# A minibinder against a putative Se/S carrier protein-like domain

The target is a putative Se/S carrier protein-like domain-containing protein from Gemmatimonadota.

Target sequence: MTPVFTFQTTHHALWAEEVAAAHGVPVEVIPAPPAARARCSLALETLPEEVEPLAALLDTEGVPHALFTPVH

Starting binder sequence: SLSVERIIELTKKFLKRLKELFHRKKKEAKRGDKRAKEEYEEVAEQLKKILKQMYEELKELAEEQREKDPEAAEEIEELMSKIKALYKEILS

A model of the two together, with the target as the first chain:
Amino acid sequence: MTPVFTFQTTHHALWAEEVAAAHGVPVEVIPAPPAARARCSLALETLPEEVEPLAALLDTEGVPHALFTPVH
Amino acid sequence: SLSVERIIELTKKFLKRLKELFHRKKKEAKRGDKRAKEEYEEVAEQLKKILKQMYEELKELAEEQREKDPEAAEEIEELMSKIKALYKEILS
């Protein structure tokens, strides 16, 4: 199961989307999975191989985020 | 950290995207089959949730800015009005 990025606010999600676009990382804005119990209803989905690179970019840029891995 | 100016800019762009999505799905539902109408209902429900969250976040930001940057607070409140207008349009 591929982790998705979750956020505290809509601005953080939108900022992360912009960072991804600036670095050529393909992302999709999706509804946050209910199981993530994220405060923001927006999440970002990307390719499995891009998860770790994107997380590192967000850390470098200072974008608060979390990773949620769906389980079942 | 993310500046107030950047938050406003990102929100304006995203709101435009949400308005375009809503109007496109609404048009498709008018001429579409049952699947298009179901998709519109799902999108409308998600947009209402997103718009409400955006509105509440901006309200807090405007309150924080009111004394130190009243011009920014006014701009945020105008954006809040646009969000509320789209929310009402979806409800109609």

All structures and outcomes here are computed, so every statement about binding rests on a prediction of the interface and not on a measurement.

## Around the target's helix, from T10 to E18

Trial 1 makes the substitution R17→N in the binder's first helix. It ranks worse than the starting design, which remains the incumbent, the best design so far. The binder's R17 forms a salt bridge with the target's E17, whereas N17 holds no lasting contact with the target. Asparagine is shorter than arginine and uncharged, so it probably lacks both the reach and the attraction needed to engage that glutamate.

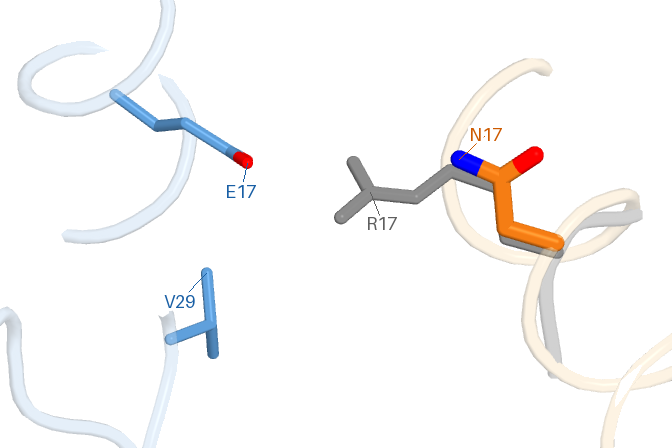
R17→N near the target's E17 and V29, with the old side chain in gray, the new one in orange and target residues in blue. Dashes in these pictures mark polar contacts in a single prediction; the text follows the consensus of the predictions, so the two can differ.

Trial 2 tests M54→S in the binder's second helix, and the modelled interface deteriorates. Methionine rests against the target's T10, which serine only grazes. Threonine carries a methyl group as well as a hydroxyl, and a long nonpolar side chain can cover it in a way that a small polar one cannot. The loss of that cover is the likely cost, and M54 stays.

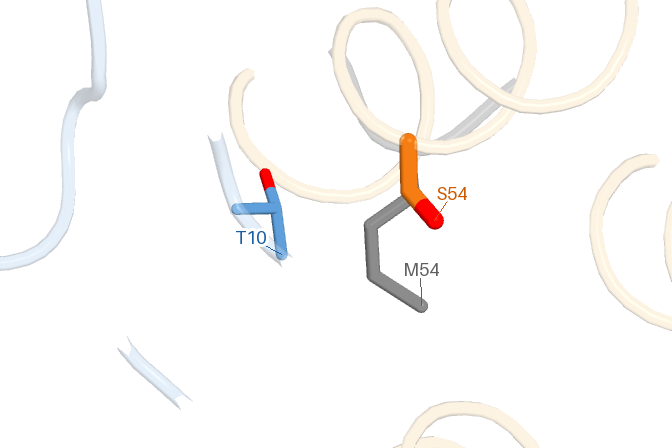
M54→S beside the target's T10.

Trial 3 combines R17→Y with I50→Y. The variant is expected to be a much weaker binder and is set aside. Y17 gives up the salt bridge to the target's E17 without finding another partner. Y50 lies against the target's L42, as isoleucine does, and the binder's F14 picks up a contact with the target's V29. The missing bridge echoes trial 1, but the bulkier ring at position 50 may also contribute, and the two effects cannot be separated.

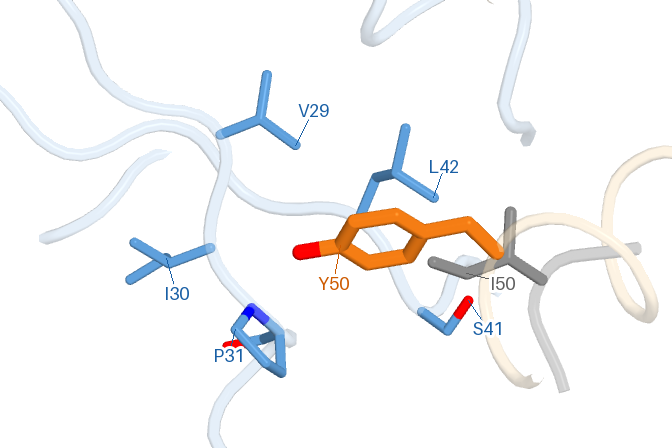
I50→Y with the target's V29, I30, P31, S41 and L42.

In trial 4, R17→F and E57→L go in together and are predicted to destabilize the complex severely. The variant has no reliable placement on the target, so its contacts cannot be read. In the incumbent, R17 supplies its salt bridge, while the binder's E57 sits against the target's T9 and T10 and hydrogen-bonds to both the backbone and side chain of T10. Neither phenylalanine nor leucine can make such polar interactions, a plausible reason for the result. Neither is kept.

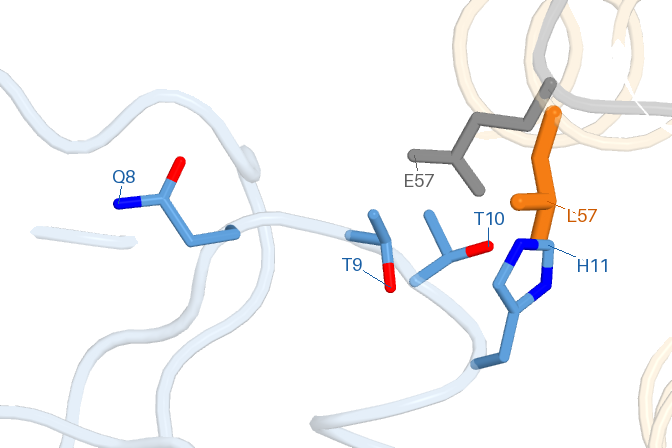
E57→L near the target's Q8, T9, T10 and H11, with the variant overlaid on the earlier design's pose.

Trial 5 introduces F14→M in the first helix, which is expected to hurt badly. The binder's F14 touches both L14 on the target's helix and L42 on one of its strands. Methionine retains only the contact with L14. Both side chains are hydrophobic, so shape appears to be what matters: a broad, rigid ring can span the two leucines where a slender, flexible chain does not. The incumbent keeps its phenylalanine.

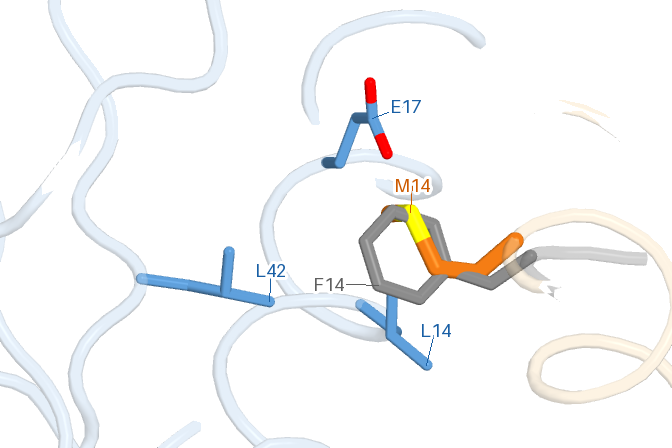
F14→M among the target's L14, E17 and L42.

Trial 6 pairs R6→S with I7→M and ranks about level with the incumbent, so neither is adopted. S6 loses the salt bridge that R6 makes with the target's E18, while M7 takes over isoleucine's place against the target's H11. Elsewhere, the binder's E57 gains a hydrogen bond to the backbone of H11, and its L2, L10 and Q53 lose touch with the target's H11, W15 and T10, respectively. The bridge to E18 looks more dispensable than the one to E17, although gains could be masking losses here.

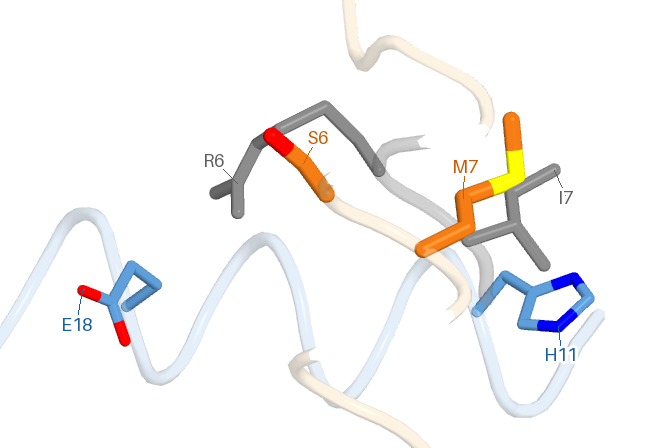
R6→S and I7→M with the target's H11 and E18.

## The S41 loop and the surface around T10 and H11

Trial 7 makes the substitution Q53→E in the second helix. The modelled interface improves, and this variant becomes the incumbent. Q53 leans on the target's T10 and C40 and hydrogen-bonds to the R39 backbone and to both the backbone and side chain of S41. E53 concentrates on S41, keeping those hydrogen bonds and nestling against it. The binder's K49 also reaches S41, while its Q46 slips away from the target's P31.

The contacts alone do not explain the gain. One possibility is that a charged carboxylate accepts hydrogen bonds from the serine's hydroxyl and backbone NH more strongly than a neutral amide does.

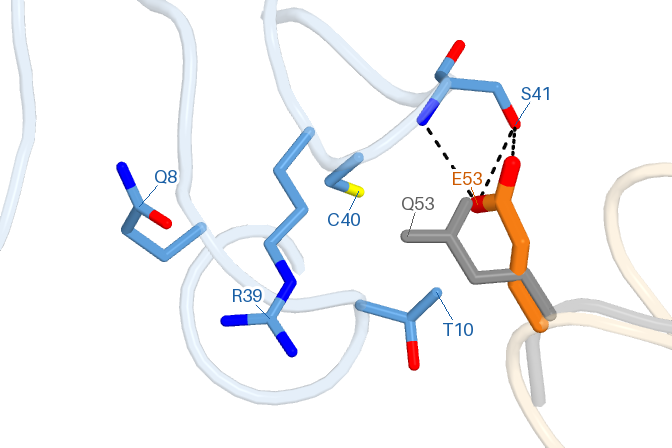
Q53→E with the target's Q8, T10, R39, C40 and S41.

With I7→T, trial 8 leaves the ranking essentially unchanged, and I7 is retained. Threonine meets the target's H11 just as isoleucine does. The binder's Q46 regains P31 and its E57 bonds to the H11 backbone, while the contacts from its L2 to H11, L10 to W15 and K49 to S41 drop out. Since methionine is also accommodated in trial 6, position 7 seems fairly tolerant of size and polarity.

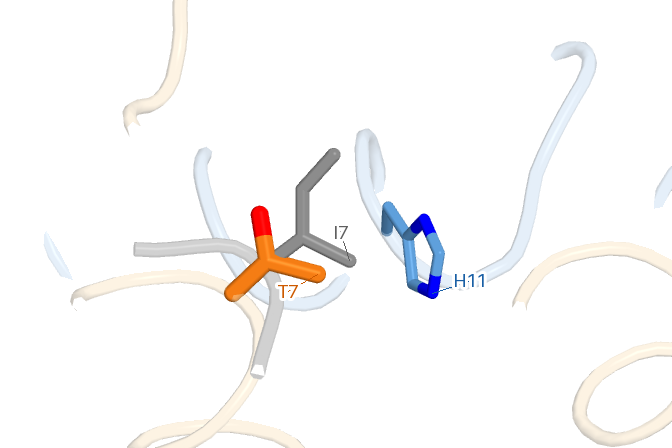
I7→T next to the target's H11.

Trial 9 tests R17→G, and the variant is expected to be a weaker binder. Without a side chain, the position cannot form the salt bridge to the target's E17, and the binder's L10 also parts from the target's W15. Glycine tends to loosen helices, which may add to the cost. However, asparagine also ranks worse here, so the lost bridge is the simplest shared explanation. R17 stays.

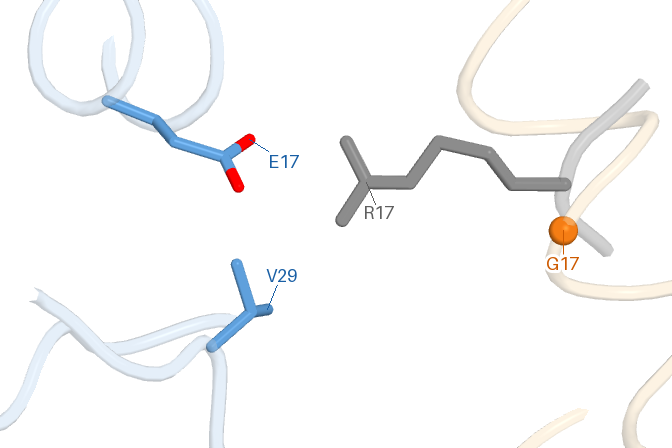
R17→G near the target's E17 and V29.

The substitution in trial 10 is E57→M, and the modelled interface deteriorates sharply. Methionine lies against the target's T10, H11 and L14 but cannot reproduce glutamate's hydrogen bonds to T10. Other binder residues rearrange: L2 gains the target's L14 and E18, F14 trades L14 for V29, and L10 and K49 let go of W15 and S41.

T10 lies at the start of a target helix, where backbone NH groups lack partners within the helix and a carboxylate is a natural match. New nonpolar contact apparently cannot replace that arrangement, and E57 is kept.

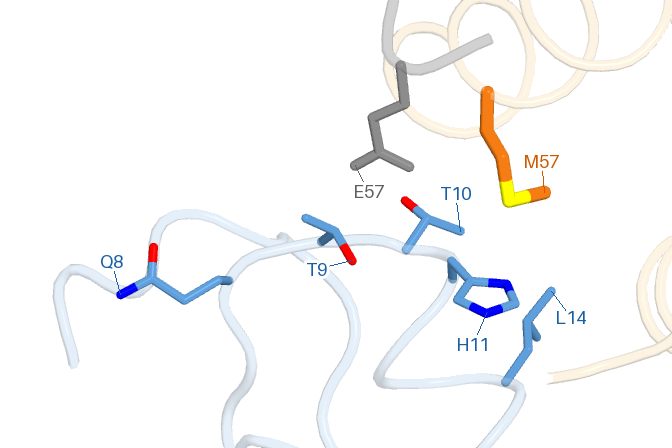
E57→M with the target's Q8, T9, T10, H11 and L14.

Trial 11 brings together Q46→P and E57→R. It ranks far worse, and the incumbent stands. The modelled binder finds no dependable position on the target, so any explanation comes from the contacts being replaced. Q46 only brushes the target's P31, but a proline there could distort the second helix. Arginine at 57 puts a positive hydrogen-bond donor where glutamate accepts bonds from the target's T10. Either change could be responsible, or both.

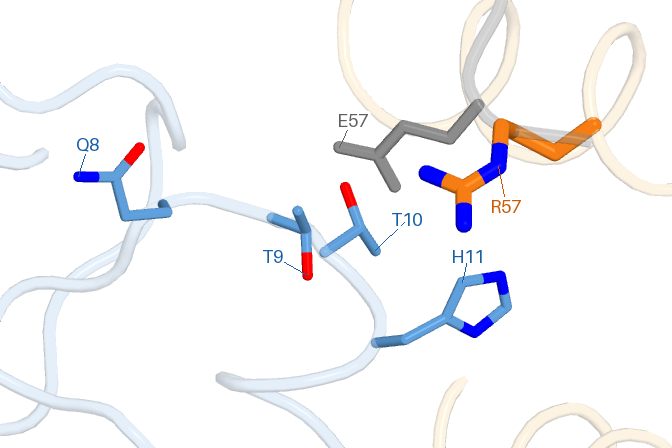
E57→R near the target's Q8, T9, T10 and H11.

## The strands around P31 and L42, and the interface rim

Trial 12 tries Q46→W, which is predicted to stabilize the complex and gives a new incumbent. Where glutamine scarcely reaches the target's P31, tryptophan spreads across V29, I30, P31 and L42 and hydrogen-bonds to the backbone of S41. The binder's K49 loses its contact with S41. The indole ring seems well suited to this site, since its flat face can cover a hydrophobic patch while its NH donates a bond to the neighbouring loop.

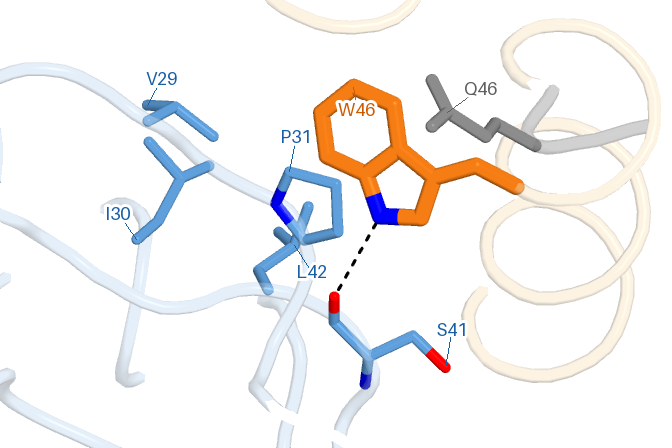
Q46→W with the target's V29, I30, P31, S41 and L42.

In trial 13, R6→Q makes no appreciable difference to the ranking and is not carried forward. The salt bridge to the target's E18 disappears, and glutamine forms no persistent contact in its place. This single substitution supports what trial 6 suggests. Salt bridges that look alike in a model can differ in value, perhaps because water competes more effectively for some than for others.

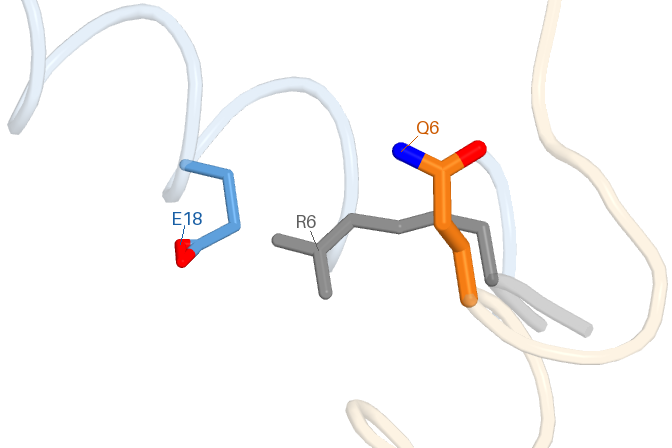
R6→Q beside the target's E18.

Trial 14 swaps one basic residue for another with K49→R, and the predicted binding is much the same. Both lysine and arginine merely skim the target's S41. The charge is preserved and the larger guanidinium group finds no new partner, so there is little reason to expect a change. K49 remains.

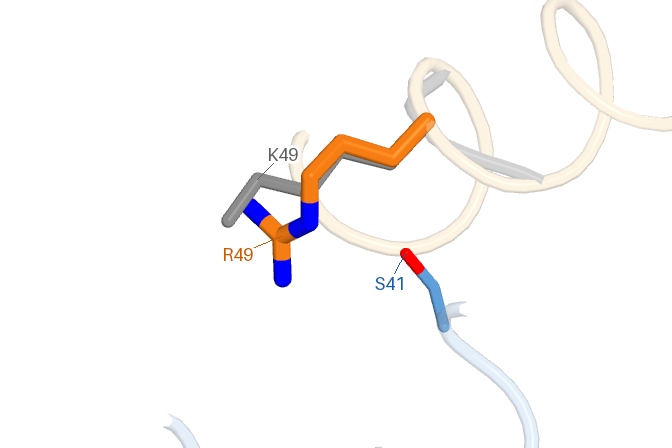
K49→R near the target's S41.

## The H11–L14 patch and its neighbours

Trial 15 combines V4→A and T11→F in the first helix. Together they are expected to help, and both pass into the new incumbent. Position 4 has no stable contact with the target as either valine or alanine. T11 has none either, but F11 settles against the target's T10, H11 and L14. The binder's E57 adds hydrogen bonds to the backbone and side chain of H11, while its L2 moves off that histidine.

A ring filling unused space is a plausible source of the gain. Still, neither substitution is tested alone, and alanine, which favors helices more than valine does, could contribute indirectly.

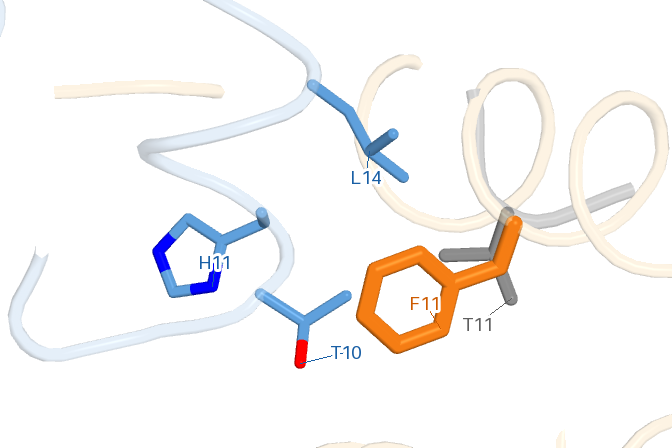
T11→F with the target's T10, H11 and L14.

Trial 16 applies I50→Y and E57→D, and the result ranks worse, so both are dropped. D57 keeps the bonds to the target's H11 and to the T10 backbone, but loses the T10 side-chain bond and the contact with T9. Y50 touches the target's S41 as well as L42. Meanwhile the binder's W46 loses V29, I30 and its bond to S41, and its L10 gains W15 and E18. Aspartate may be too short, tyrosine may crowd the tryptophan one helical turn away, or both may apply.

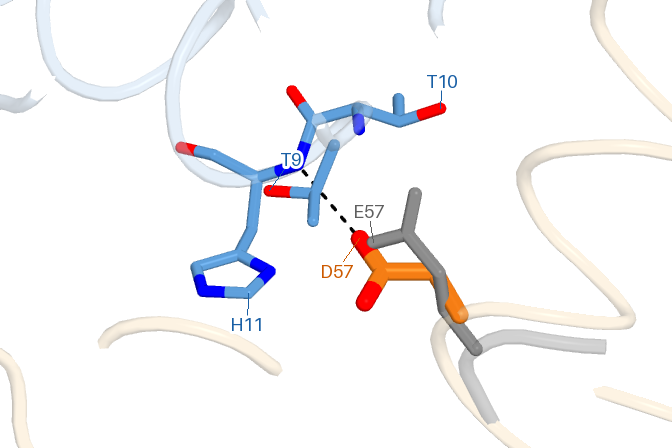
E57→D with the target's T9, T10 and H11.

For trial 17, the substitutions are L10→Y and R17→Y. The pair is predicted to destabilize the complex greatly and is not kept. The binder's L10 touches the target's L14, and Y10 extends this to W15 and E18, with a hydrogen bond to E18. Y17 again forfeits the salt bridge to E17. Every variant lacking R17 has ranked worse, but this one cannot tell us whether Y10 is harmful itself or simply fails to compensate.

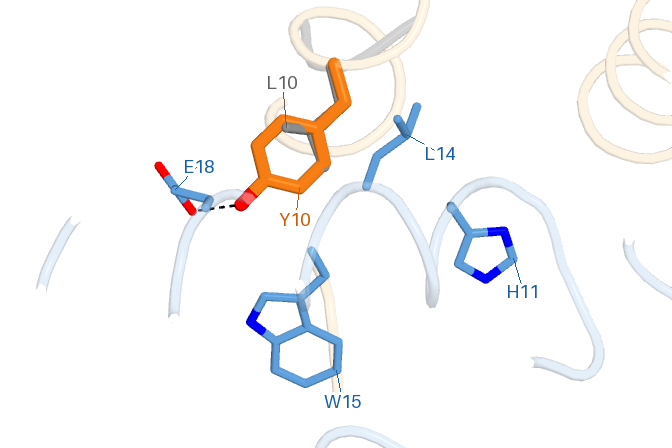
L10→Y among the target's H11, L14, W15 and E18.

Trial 18 couples R6→H with W46→F and ranks on a par with the incumbent, which stays in place. H6 replaces the salt bridge to the target's E18 with a hydrogen bond. F46 lies against the target's P31, S41 and L42, giving up V29, I30 and the bond to the S41 backbone. The binder's L10 gains W15, and its I50 gains S41. Aromatic cover of P31 and L42 may therefore matter more than the indole's hydrogen bond, though these other changes could be offsetting a loss.

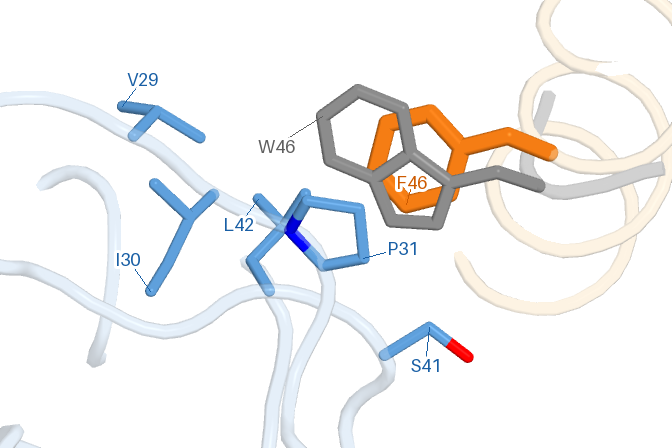
W46→F with the target's V29, I30, P31, S41 and L42.

## The whole interface

The best design overall is the one from trial 15, carrying V4→A, T11→F, Q46→W and Q53→E. It ranks far better than the starting design, and its interface is predicted with confidence.

Final binder sequence: SLSAERIIELFKKFLKRLKELFHRKKKEAKRGDKRAKEEYEEVAEWLKKILKEMYEELKELAEEQREKDPEAAEEIEELMSKIKALYKEILS

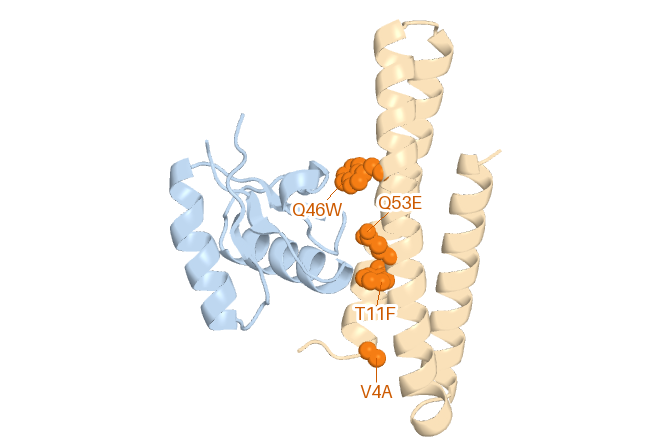
The final complex, with the target in pale blue, the binder in pale orange and side chains that differ from the start as orange spheres.

The predictions favor a binder that covers this target's hydrophobic patches with aromatic rings. Phenylalanine at binder position 14 spans the target's L14 and L42, and tryptophan at 46 covers V29, I30, P31 and L42, where phenylalanine may also serve. F11 fits against the target's T10, H11 and L14, although its predicted benefit is seen only together with A4. The binder's M54 and I50 add nonpolar contact with T10 and L42.

The favored polar anchors are glutamate at 57 for the target's T10 and H11, glutamate at 53 for S41, and arginine at 17 for E17. Binder positions 6, 7 and 49 appear more forgiving, at least toward the residues tried.

The predictions argue against removing the carboxylate at 57, giving up the arginine at 17, replacing the ring at 14 with methionine or shrinking 54 to serine. Tyrosine at 10 or 50, proline at 46 and aspartate at 57 are suspect, but appear only alongside other substitutions. New contacts are most promising when they leave the existing anchors intact.